# Shaping a minibinder against cytochrome c oxidase assembly factor 6

Our target was trypanosomatid cytochrome c oxidase assembly factor 6: MQNAKKREVCYETRDAFHKCLDTLPEDAEKECASQKRLFEQSCPKSWVAYFEKQREREVILQLQVEQYKGR

Our starting point was an 89-residue minibinder: NLREEIRREIRTILDAEMRRLDELMIYMPDPEEIVEDAKEAAREAEESGGSEEEVERYRRIAREAERIIAGIKELDRTIDILIELLLAL

Here is the predicted structure of the unmutated complex.
């Protein structure tokens, strides 16, 4: 059974895709397409949707923290 | 001050709910696919003369997956509400 290895590849491709987005030039759609494709191929479909939504939530929460940093 | 205390409490609850959602996602990846596959397996077993026990096993799997989907939806909604409350403060 290779579920642990498959999960490891899923996490690695997710992290690579998100790192690409974090270093985002204006052309992220073009620049990160291969990383996005590998991520989507390597993870269960529900995990792809979940990780993307959680990333959006974390960005929002980070902005909220920075908004109140000087208080 | 009171507003800051409320923000901290909401953030604590939010972190816990997001962690619980992680637990559900890890427990049953792709529950919608499981529902579809289990219902198809139940139909195939019934059509091929499978036992009532075999058919019911597949239907129980589908029902468990359906409960996970419902739990995910409720947590998702709760998290969205908590984030909206946090942003309003």
């Amino acid at each position: 059974m290779q579920n642990a290895k498959k999960r490891e590849v899923c996490y690695e491709t997710r992290d690579a895709f998100h790192k690409c987005l974090d270093t985002l030039p204006e052309d992220a759609e073009k620049e990160c397409a291969s990383q996005k494709r590998l991520f989507e191929q390597s993870c269960p479909k529900s995990w792809v949707a979940y990780f993307e939504k959680q990333r959006e939530r974390e960005v929002i929460l980070q902005l909220q923290v920075e908004q109140y940093k000087g208080r | 001050n009171l507003r800051e205390e409320i923000r901290r409490e909401i953030r604590t609850i939010l972190d816990a709910e997001m962690r619980r959602l992680d637990e559900l996602m890890i427990y049953m990846p792709d529950p919608e696919e499981i529902v579809e596959d289990a219902k198809e397996a139940a139909r195939e077993a019934e059509e091929s003369g499978g036992s009532e026990e075999e058919v019911e096993r597949y239907r129980r799997i589908a029902r468990e997956a359906e409960r996970i989907i419902a739990g995910i939806k409720e947590l998702d909604r709760t998290i969205d509400i908590l984030i909206e409350l946090l942003l309003a403060l």

The site was mostly helical. The binder's first helix lay against target P44, S46, W47, Y50, L61 and Y68, while its second met target K53, R57, I60 and Q64. All structures and binding effects here were model predictions, and experiments might tell a different story.

Each candidate was made from the best design so far, the incumbent. Substitutions always refer to the binder.

## 1. I26M, D76E, L86S

I26 grazed target W47, D76 formed salt bridges with target K53 and R57, and L86 rested on target Q64. The substitutions were computed to be strongly unfavorable, leaving no reliable pose. Glutamate kept the charge, so its extra length may have mattered, as may the smaller, polar serine.

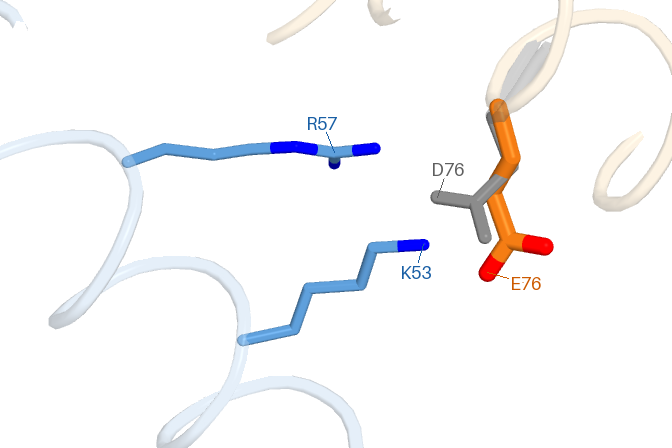
D76E overlaid on the earlier pose, with the old side chain gray, the new one orange, and target K53 and R57 blue. The close-ups each come from a single predicted structure, whose polar contacts are dashed; the description keeps to bonds found in a majority of the models.

## 2. L21Y, L87N, L89Y

L21 touched target Y50, L87 met target I60 and Q64, and L89's backbone hydrogen-bonded to target Y68. The modelled interaction got much weaker, and the binder's placement became uncertain. Polar asparagine was plausibly a poor partner for target I60.

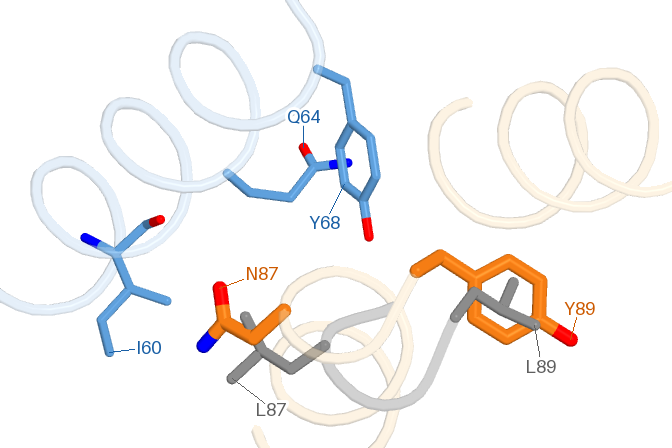
L87N and L89Y overlaid on the earlier pose, with target I60, Q64 and Y68.

## 3. N1S, I79V

N1 had no lasting target contact, while I79 leaned on target R57. This pair was computed to be favorable and became the incumbent. S1 stayed free, V79 kept the contact with one carbon fewer, and binder R7 lost its hydrogen bond to target Y68. These contacts did not explain the gain.

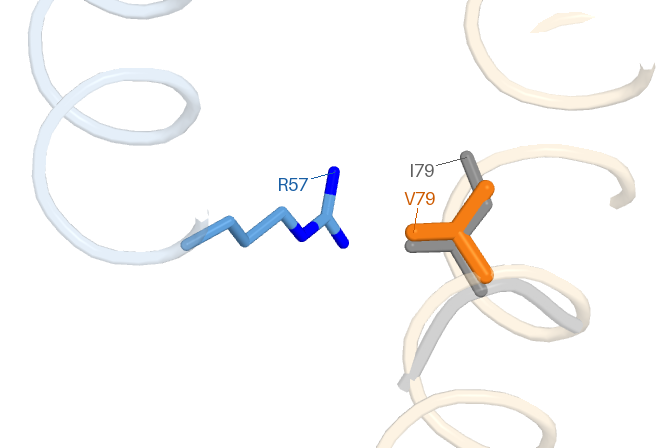
I79V beside target R57.

## 4. D22L, V79I, L87I

D22 lay against target Y50 and made a backbone hydrogen bond to it; V79 touched target R57, and L87 target I60 and Q64. The modelled interaction weakened sharply, with no dependable pose. Since the starting design had accommodated I79, suspicion fell on leucine at 22 or the altered branching at 87.

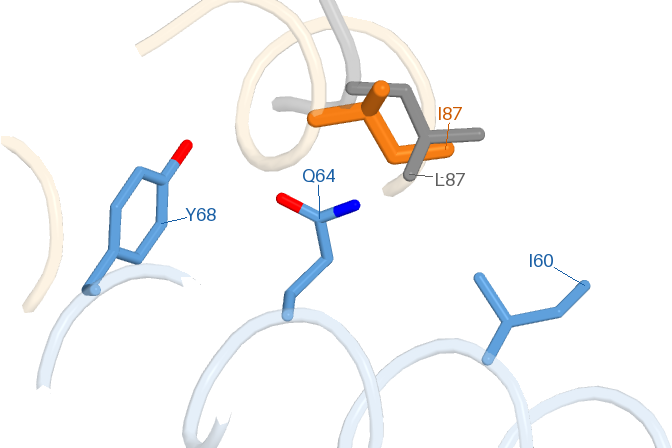
L87I with target I60, Q64 and Y68.

## 5. V79E, I83A, L86I

V79 and I83 both pressed against target R57, and L86 brushed target L61 and Q64. The set was computed to be highly unfavorable, and no clear arrangement emerged. Glutamate can pair with arginine, but losing nonpolar cover around target R57 may have outweighed that attraction.

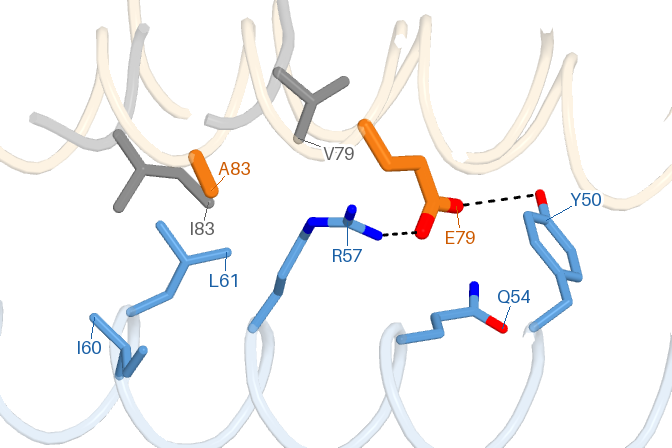
V79E and I83A with target Y50, Q54, R57, I60 and L61.

## 6. M18R, R19A, K73Y

M18 skimmed target Y50, Q54 and L61; R19 and K73 had no regular partners on the target. Here the modelled interaction got weaker. R18 gained a salt bridge to target E58, while A19 and Y73 stayed unengaged. Perhaps the bridge did not repay the cost of drawing charges out of water.

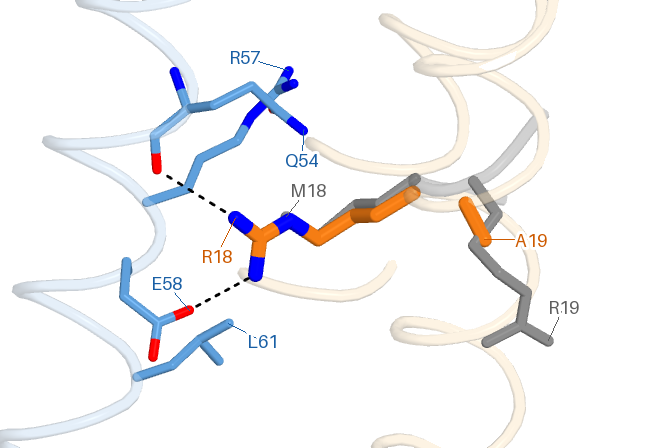
M18R and R19A with target Q54, R57, E58 and L61.

## 7. I26E, L86Y, L87Y

I26 now rested on target W47, L86 lightly met target L61 and Q64, and L87 sat against target I60 and Q64. Together, the substitutions were computed to be very unfavorable. With no trustworthy pose, we could only suspect the charge beside tryptophan or crowding by the tyrosines.

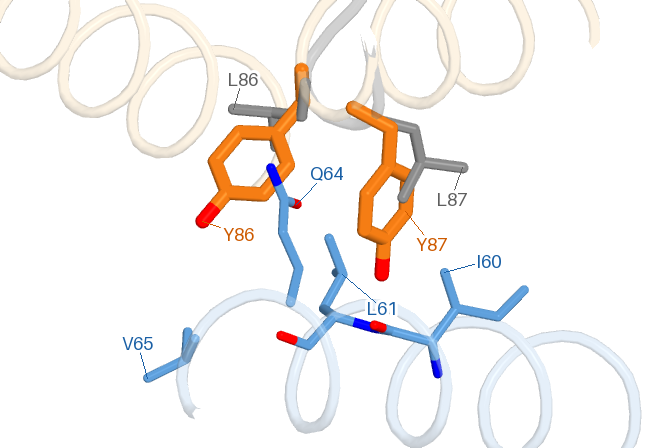
L87Y and L86Y overlaid on the earlier pose, with target I60, L61, Q64 and V65.

## 8. L14K, I83E, L86A

L14 covered target L61, I83 touched target R57, and L86 grazed target L61 and Q64. A far weaker modelled interaction followed, without a settled pose. Putting charges into two nonpolar contacts was the likely problem.

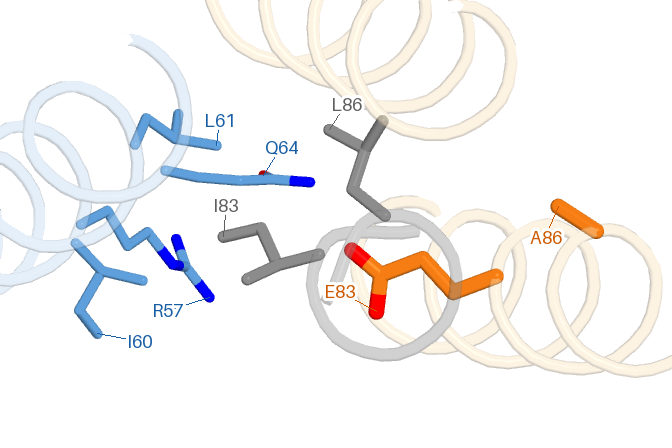
I83E and L86A overlaid on the earlier pose, with target R57, I60, L61 and Q64.

## 9. E4D, D22A, L89V

E4 had no steady partner. D22 lay against target Y50, and backbone hydrogen bonds linked D22 to that tyrosine and L89 to target Y68. The modelled interaction got stronger, and all three substitutions were carried forward.

D4 now brushed target R71, A22 only grazed target Y50, and V89 made no lasting contact, but binder R7 regained its hydrogen bond to target Y68. That bond may have helped, as may alanine's preference for helices, though no substitution was tested alone.

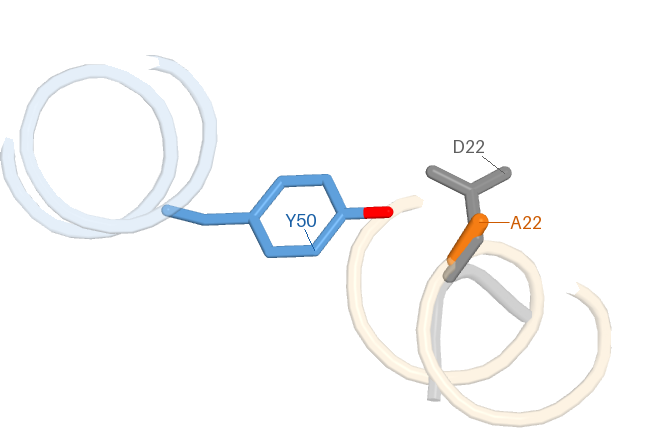
D22A beside target Y50.

## 10. D76N, D80L

Both aspartates formed salt bridges with target K53 and R57. Replacing them was computed to be strongly unfavorable, and the binder could not be placed reliably. Neutral side chains presumably left this positive patch without its countercharges.

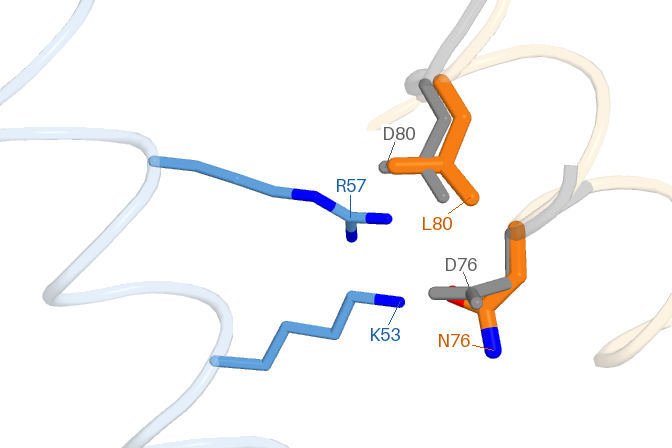
D76N and D80L overlaid on the earlier pose, with target K53 and R57.

## 11. D4R, D76E, L87A

D4 skimmed target R71, D76 bridged target K53 and R57, and L87 met target I60 and Q64. The modelled interaction became much weaker, with no convincing pose. Repulsion from target R71, an overlong acid and lost leucine packing were all possible causes.

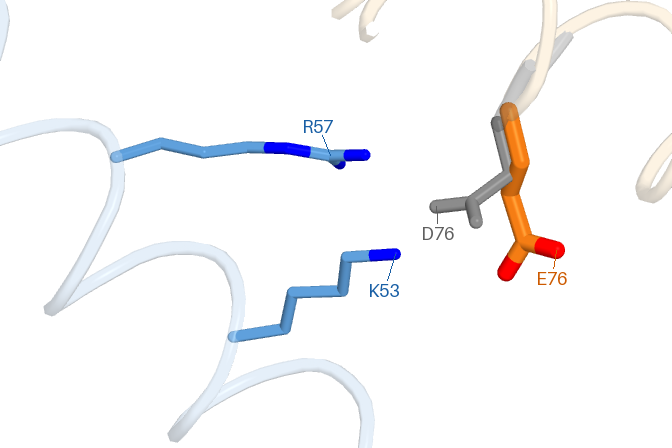
D76E overlaid on the earlier pose, with target K53 and R57.

## 12. T12R, P31L, E74R

T12 and E74 had no persistent target contacts, and P31 just reached target S46. Computed to be favorable, this candidate became the incumbent.

None of the new side chains held a target contact. Elsewhere, binder M18 settled onto target L61, while binder D30 lost its contacts with target P44 and K45. An indirect effect on helix shape or overall charge was possible, but the contacts gave no clear explanation.

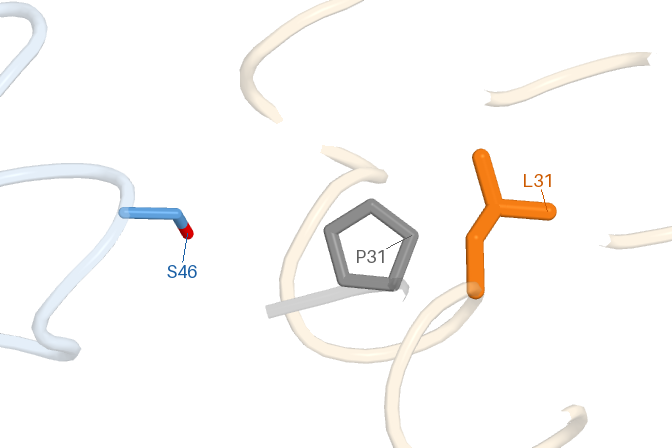
P31L with target S46.

## 13. M18I, P29Q, E32L

M18 lay on target L61, P29 nestled against target P44 and W47, and E32 brushed target S46. The modelled interaction weakened greatly. I18 only grazed target Y50 and Q54, and L32 remained marginal. Q29 kept target P44 but exchanged W47 for a hydrogen bond to target S46, probably too little return for the lost nonpolar packing.

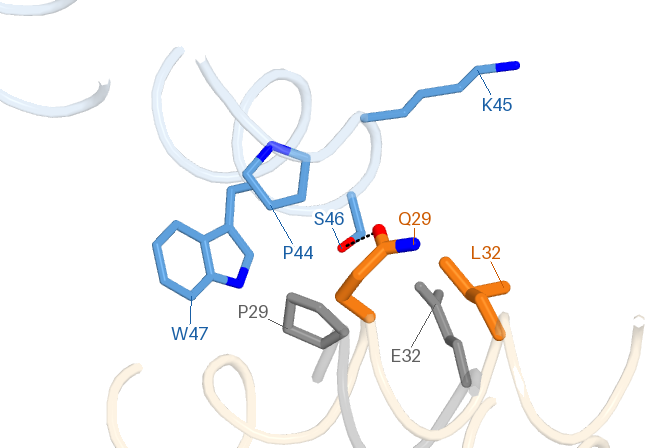
P29Q and E32L with target P44, K45, S46 and W47.

## 14. G50A, D76S

G50 sat in a binder loop without steady target contact, while D76 paired with target K53 and R57. The change was computed to be highly unfavorable and gave no secure pose. Lost salt bridges seemed the likeliest cause, although alanine might also have strained the loop.

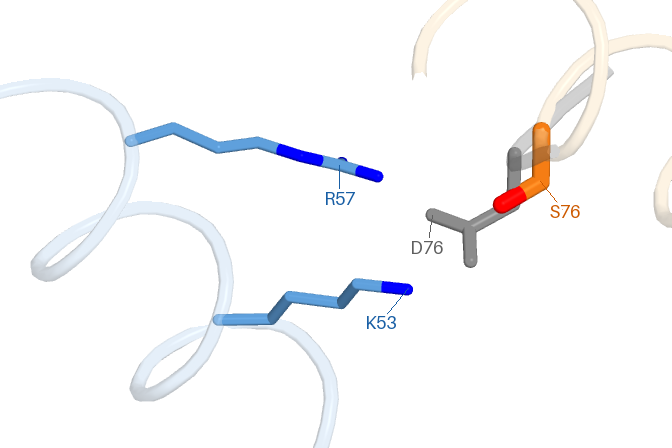
D76S overlaid on the earlier pose, with target K53 and R57.

## 15. L21F, D76G, L87A

L21 touched target Y50, D76 held target K53 and R57, and L87 met target I60 and Q64. The modelled interaction got far weaker, leaving the pose unresolved. Glycine removed the charge and may have loosened the helix, while alanine offered less packing surface.

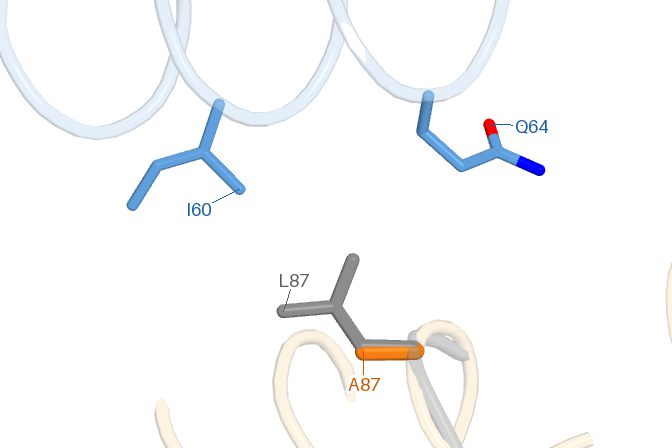
L87A overlaid on the earlier pose, with target I60 and Q64.

## 16. M25S, M28I

M25 lay across target S46 and Y50, with a backbone hydrogen bond to target W47; M28 also touched target S46. This pair was computed to be unfavorable. S25 retained only target Y50, and I28 kept target S46. Binder I26 picked up packing and a backbone hydrogen bond with target W47, perhaps cushioning the loss of the long side chain.

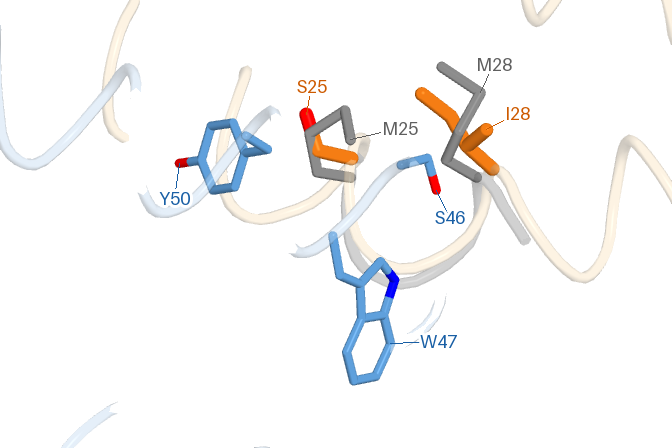
M25S and M28I with target S46, W47 and Y50.

## 17. R7Q, L21Y, L87Y

R7 rested on and hydrogen-bonded to target Y68, near the like charge of target R71. L21 touched target Y50, and L87 target I60 and Q64. The modelled interaction became much weaker, and the pose shifted. Q7 scarcely reached target Y68, Y21 moved to target Q54, and Y87 kept only target Q64. The lost contacts apparently outweighed any relief of repulsion.

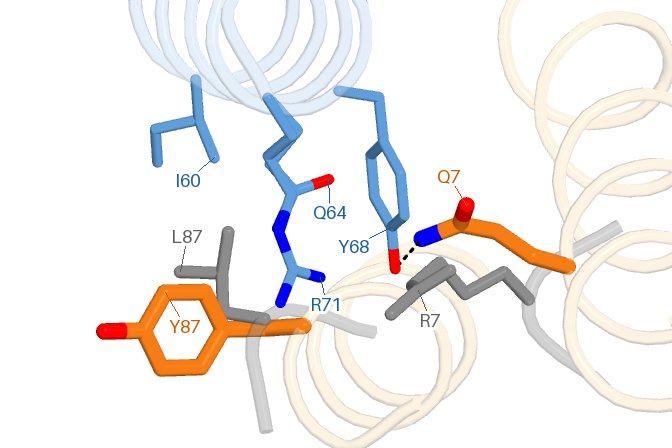
L87Y and R7Q with target I60, Q64, Y68 and R71.

## The resulting design and its lessons

The best design overall was candidate 12: SLRDEIRREIRRILDAEMRRLAELMIYMPDLEEIVEDAKEAAREAEESGGSEEEVERYRRIAREAERIIAGIKRLDRTVDILIELLLAV

It carried N1S, E4D, T12R, D22A, P31L, E74R, I79V and L89V. Its modelled interaction was much stronger than the starting design's, and its interface was confidently predicted.

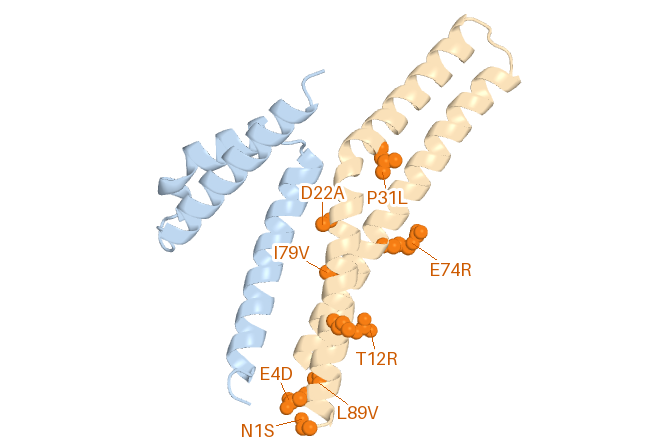
The final complex, with the target pale blue, the binder pale orange and side chains that differ from the start as orange spheres.

So what did this target want? Because substitutions came in groups, the lessons for single positions remained inferences. The predictions favored short acids, binder D76 and D80, opposite target K53 and R57, with nonpolar V79 and I83 against that arginine. They favored leucines at binder 86 and 87 against target Q64, the latter also reaching target I60.

Along the first helix, they favored binder R7 on target Y68; binder R11, L14 and M18 around target L61; and nonpolar binder L21, M25, M28 and P29 over target P44, S46, W47 and Y50.

Predicted gains came from peripheral or conservative substitutions. The changes to avoid were replacing binder D76, even with glutamate, reshaping binder L87, placing aromatics at binder 21, and trading nonpolar contacts for charged or polar side chains.